# Minibinder design against an Actinomycetes Ig-like domain-containing protein

Target sequence: MPGDPEPRYVLNRITPTEWVINDQRYPENDPRHLVACVYEYAETEVEVVWLRDLPLAIRYSDAYQVLEDVARMQDSSRATRPIAIPHLPPLLAT

Starting binder: HLSKRERRRYRRKQLKFLAFRIRRFAEFLRKVIRVASGGDDDDDDDGENGEAKLKSLLIEAKDRARSLSQSIALNIQILINLINQ

Co-folded model of the target and the binder:
Amino acid sequence: MPGDPEPRYVLNRITPTEWVINDQRYPENDPRHLVACVYEYAETEVEVVWLRDLPLAIRYSDAYQVLEDVARMQDSSRATRPIAIPHLPPLLAT
Amino acid sequence: HLSKRERRRYRRKQLKFLAFRIRRFAEFLRKVIRVASGGDDDDDDDGENGEAKLKSLLIEAKDRARSLSQSIALNIQILINLINQ
């Protein structure tokens, strides 16, 4: 595939109710590789344990939304802390 | 490459992660034990449906144990690497 970038963040399911979010910039044996652990305690309710200090929620409706927030936050993070609005299109997408 | 302060922070986070995974697995095992022993209330898991439910939970427990074992091994190696930096 010409020019398709590999995603930096990947959501990997490790049990029926648990996922990890990995940062592909770092190898598996680097402590920065693991960004979050996500646990589904109900059909539309997940809890997040953050290994990175991100100003993001700890409760989401599913693990994919956690991945989306991580990708959005890290793509837009630079000199100032961005406003995280997980349900709206990010202004930075333009 | 990580500073001494960063290594300490990552050690703490890795241990927090392991503790969280272990706690969730222990919670799942307590559910399996309740089903296998019929619980104090004996939810009337008599007959084939109770055995099928128990078998399904045991299969899932095996899968969860394998996943946790892999996480523990990897995370312990990460902790060793942090010490060796």

All structures and effects here were computed, not measured, with each outcome drawn from a comparison of predicted interfaces.

## The binder's aromatic face

The first trial combined Y10H and F17Y in helix 1. Y10 had rested against target P31 and R32, and F17 against target L34, C37 and L51. For this variant, binding was expected to be far weaker than that of the parent, the best design so far. No reliable pose emerged, and neither substitution could be singled out.

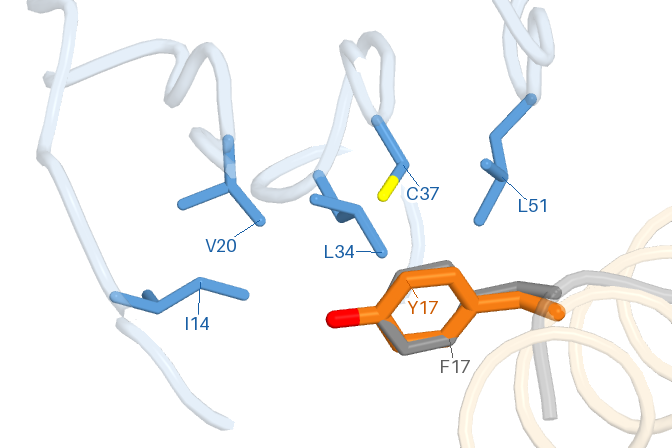
F17Y near target L34, C37 and L51, with the old side chain gray, the new one orange and target residues blue. Throughout, dashed lines are the polar contacts of just the one model drawn; a bond that most other predictions lack is treated as absent in the text.

Trial 2 paired F20Y with I78Q. F20 had contacted target Y39, E47 and V49, while I78, in helix 2, met target N29 and P31. The complex was predicted to form much less readily. Its arrangement was uncertain, and either added polar group might have disturbed the packing.

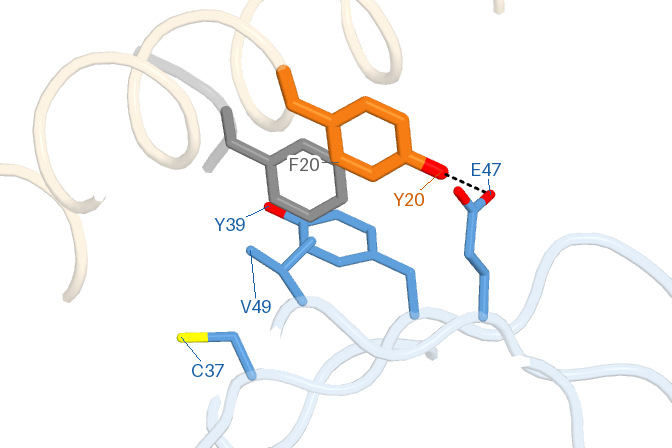
F20Y beside target Y39, E47 and V49.

Trial 3 made Y10H alone, replacing the ring against target P31 and R32. This made modelled binding far weaker, with no dependable placement of the binder. Tyrosine's broad ring probably covered the proline and arginine better than the smaller histidine. Y10H was thus enough to account for trial 1.

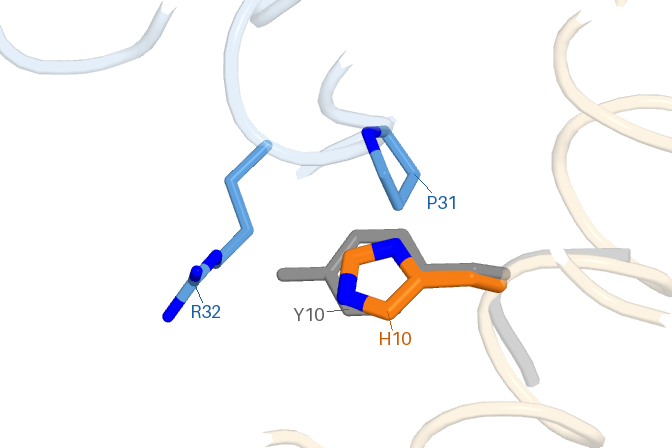
Y10H beside target P31 and R32.

## The target's strands around Y39 and E18

Trial 4 introduced R24W, where the arginine had leaned on target Y39 and formed a salt bridge with target E47. Expected binding was weaker than the parent's. Tryptophan touched target Y39 and Y41, but the extra aromatic contact apparently could not replace a flexible, positive side chain near acidic residues.

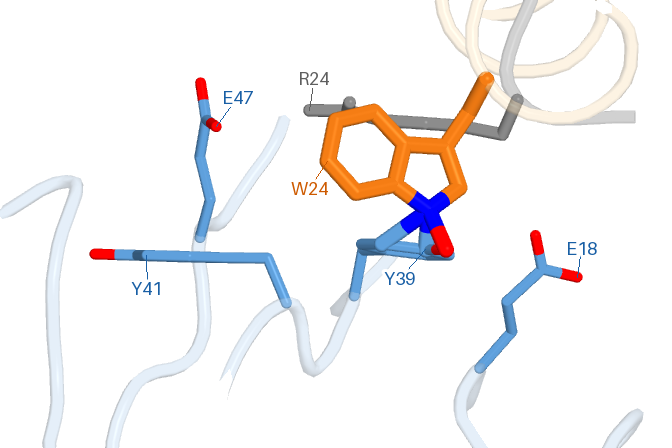
R24W among target E18, Y39, Y41 and E47.

In trial 5, F20H replaced the ring lying on target Y39, E47 and V49. The complex was predicted to form less readily, and its contacts could not be trusted. Histidine was plausibly too small and polar for this partly hydrophobic surface.

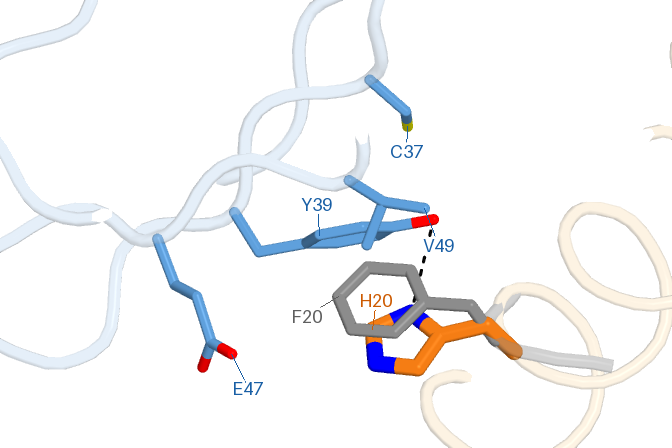
F20H near target C37, Y39, E47 and V49.

Trial 6 made R64L in helix 2, where the arginine had touched target T15 and hydrogen-bonded to target T17. The substitution greatly weakened computed binding and left the pose unresolved. Leucine's shorter side chain, unable to donate hydrogen bonds, was probably a poor match for this polar edge.

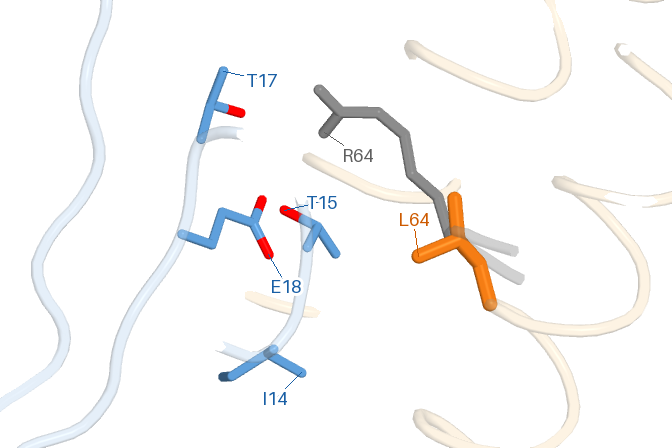
R64L near target T15, T17 and E18.

Trial 7 combined F20R and L74K. F20 had sat against target Y39, E47 and V49, whereas L74, in helix 2, only grazed target E28. Binding was expected to fall below the parent's. No clear arrangement emerged; trading hydrophobic side chains for charged ones may have hurt at either position.

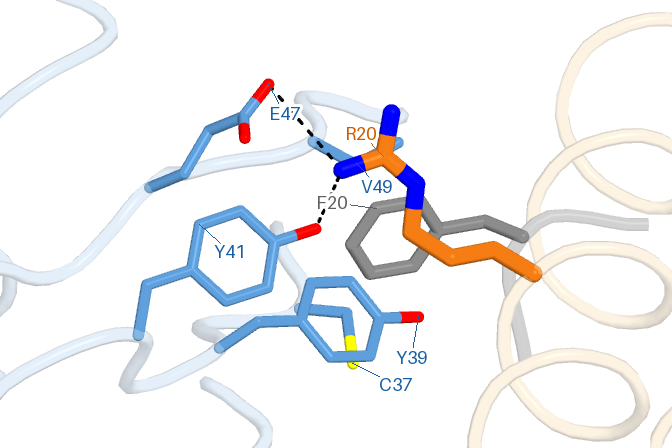
F20R beside target Y39, E47 and V49.

Trial 8 tested R21M in helix 1, removing an arginine that lay against target E18 and formed a salt bridge with it. The partners were predicted to associate far less readily. Methionine's contacts were uncertain, but losing positive charge near the glutamate was a possible cause.

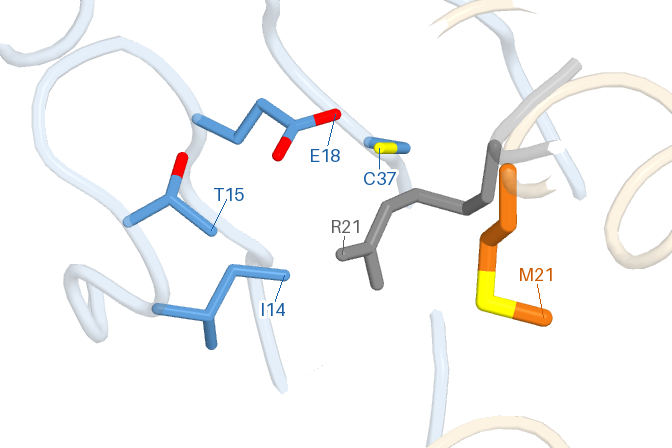
R21M laid onto the parent's pose, near target I14, T15, E18 and C37.

## The binder's N-terminal loop and helix 1

Trial 9 placed L2E in the N-terminal loop, where leucine had rested on target R32. This made modelled binding much weaker, without a credible pose. Although glutamate can pair with arginine, the position seemed to need nonpolar packing more than an opposite charge.

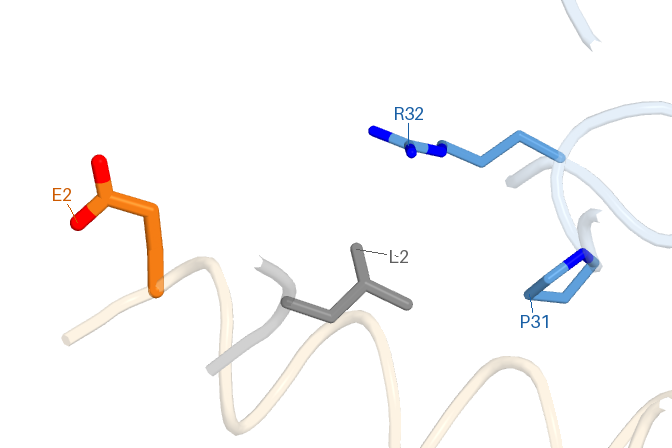
L2E laid onto the parent's pose, beside target P31 and R32.

In trial 10, R24A cut back the side chain that had reached target Y39 and E47. The variant was expected to bind more weakly than the parent. Its placement was unreliable, though alanine presumably offered neither the reach nor the charge of arginine.

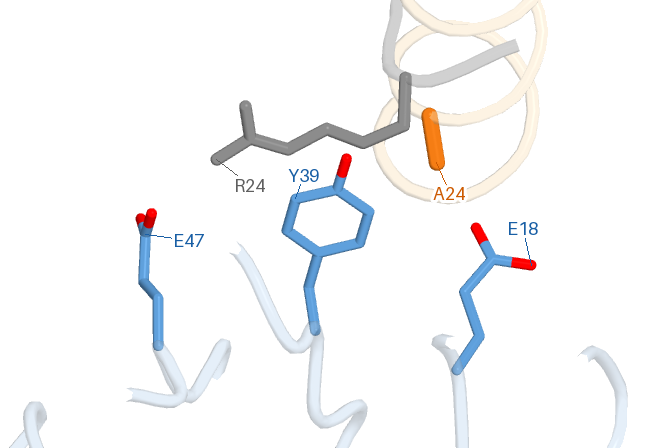
R24A near target E18, Y39 and E47.

Trial 11 made F17Y alone, at the ring seated on target L34, C37 and L51. The complex was predicted to form more readily, and this variant became the parent. Tyrosine kept the same neighbors, so the contacts did not explain the gain. In trial 1, Y10H had evidently masked a useful substitution.

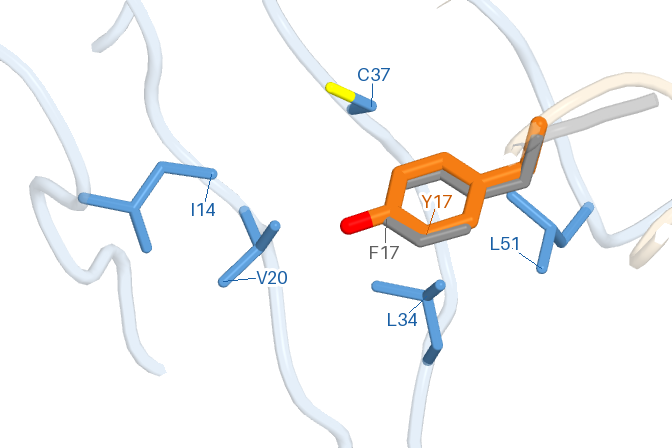
F17Y among target I14, V20, L34, C37 and L51.

Trial 12 added Y10Q to the new parent, removing the ring against target P31 and R32. Computed binding became far weaker, and no pose could be assigned with confidence. Together with Y10H, this suggested that hydrogen-bonding ability could not stand in for tyrosine's large aromatic face.

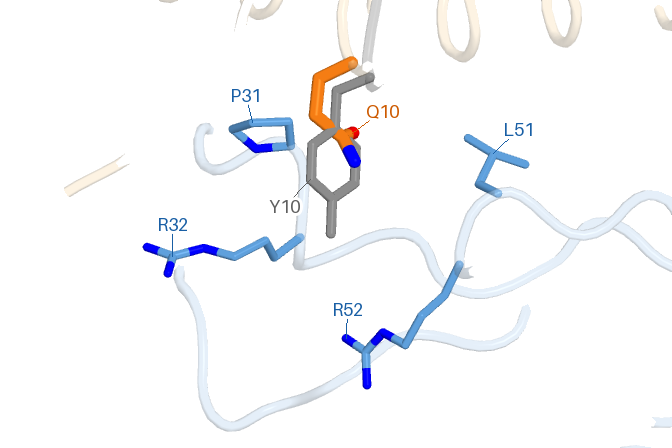
Y10Q near target P31, R32, L51 and R52.

Trial 13 made R24M. In this parent, R24 touched target Y39 but had no salt bridge to target E47. Expected binding was weaker than the parent's. Methionine still met target Y39, leaving the loss unexplained by contacts; arginine's general attraction to the acidic surroundings may have mattered.

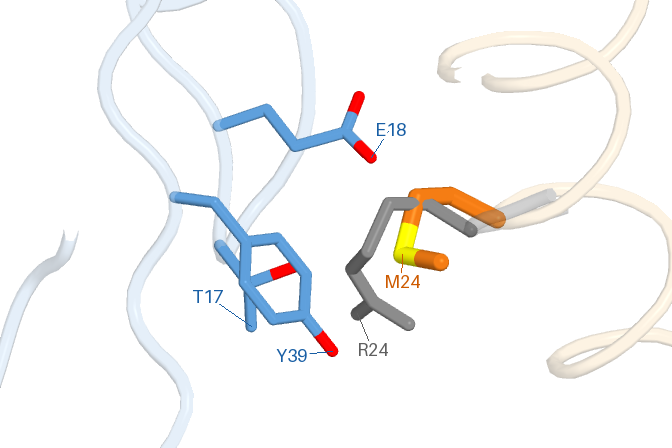
R24M near target T17, E18 and Y39.

## The target's T15 and P31 patches

Trial 14 tested R64K, at the arginine touching target T15 and hydrogen-bonding to target T17. The complex was predicted to form less readily. Lysine retained both interactions, so the contacts gave no clear reason. Since leucine had also fared worse, arginine's broad, hydrogen-bonding tip may have contributed more than charge alone.

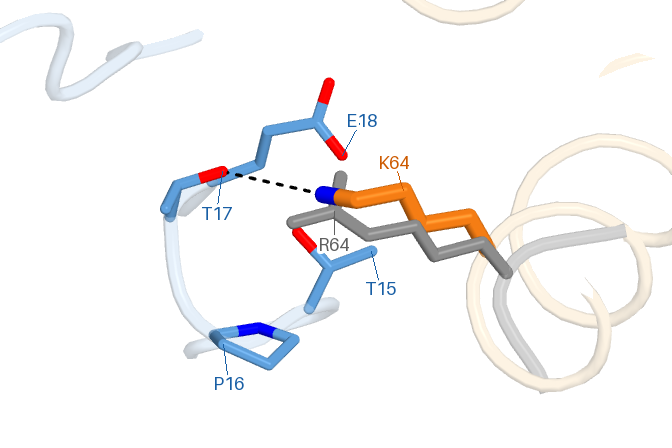
R64K beside target T15, P16, T17 and E18.

In trial 15, L2F replaced the loop leucine lying against target R32. The substitution tightened modelled binding and was carried forward with F17Y. Phenylalanine reached both target P31 and R32, although binder L82 lost its contact with that proline. A larger nonpolar face likely covered the patch better, consistent with the loss for L2E.

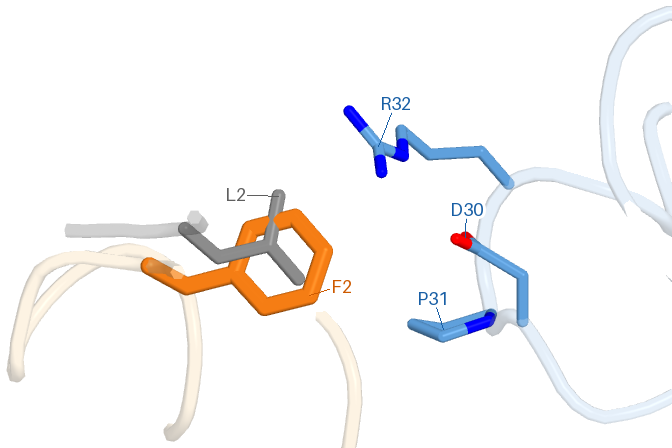
L2F beside target D30, P31 and R32.

## The target's surface around C37 and L51

Trial 16 made Y17I, where tyrosine had nestled against target L34, C37 and L51. For this variant, binding was expected to be far weaker than the parent's, and the pose was uncertain. Hydrophobicity alone seemed insufficient: branched isoleucine probably could not fill the space as either aromatic ring had.

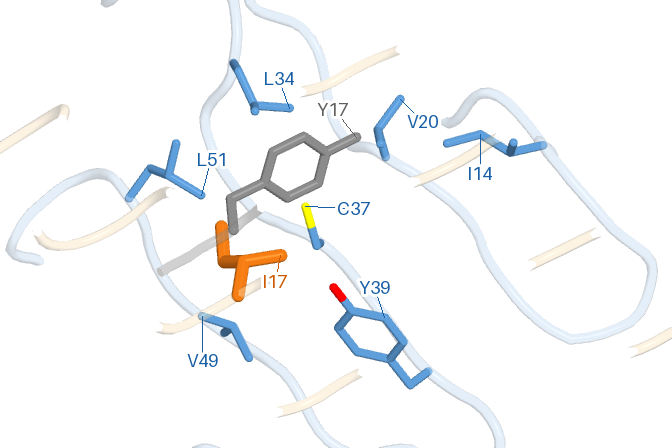
Y17I near target L34, C37, V49 and L51.

Trial 17 combined K13Q and F20W in helix 1. K13 had touched target L51 and formed a salt bridge with target D53, while F20 lay on target C37, Y39 and V49. The complex was predicted to form more readily, and both substitutions were kept.

Q13 stayed against target L51 and hydrogen-bonded to its backbone. W20 retained the old ring's neighbors and added target I14, E18 and V38. Elsewhere, binder Q14 gained packing and a hydrogen bond to the backbone of target P31, and binder K16 met target V49. Binder R21 lost its salt bridge with target E18, and binder S67 its hydrogen bond to the backbone of target I14. Broader ring coverage and new backbone bonds plausibly outweighed the losses, but neither substitution could be credited alone.

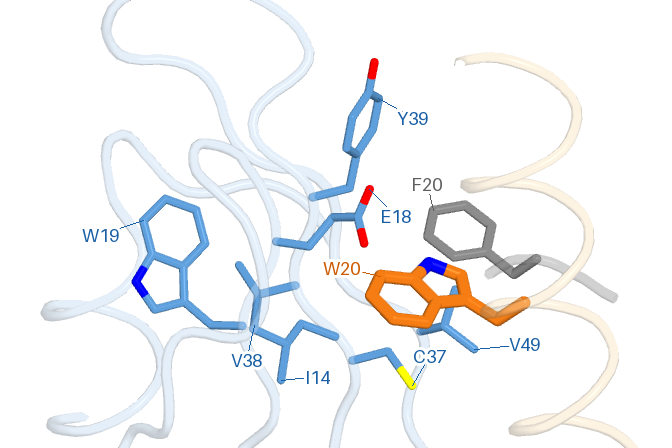
F20W among target I14, E18, C37, V38, Y39 and V49.

## The whole interface

The best design carried L2F, K13Q, F17Y and F20W. It was predicted to bind far better than the start, with a confidently modelled interface.

Final binder: HFSKRERRRYRRQQLKYLAWRIRRFAEFLRKVIRVASGGDDDDDDDGENGEAKLKSLLIEAKDRARSLSQSIALNIQILINLINQ

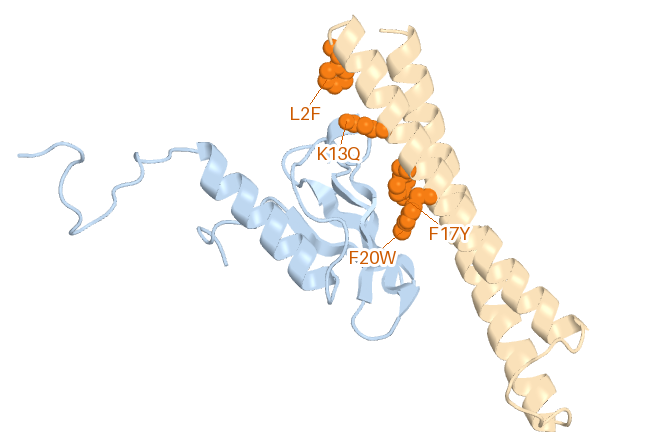
The final complex, with the target pale blue, the binder pale orange and side chains that differ from the start as orange spheres.

The predictions favored aromatic side chains over two parts of the target. Binder F2 and Y10 covered target P31 and R32. Binder Y17 lay on target L34, C37 and L51, while W20 spread across the neighboring strands. W20 was favored together with Q13, which bonded to the target's backbone.

Around these rings, the predictions preferred arginine at binder positions 21, 24 and 64 to every replacement tried, even though its partners shifted. In the final model, R21 touched target I14, R24 met target E18 and hydrogen-bonded to target Y39, and R64 lay on target T15 and formed a salt bridge with target E18. Binder L74 and I78 added nonpolar packing around target N29, but neither was tested alone.

The predictions disfavored glutamate at binder position 2, smaller polar residues at 10 and 20, a branched aliphatic residue at 17, and nonpolar replacements for those arginines. At position 64, even lysine fell short.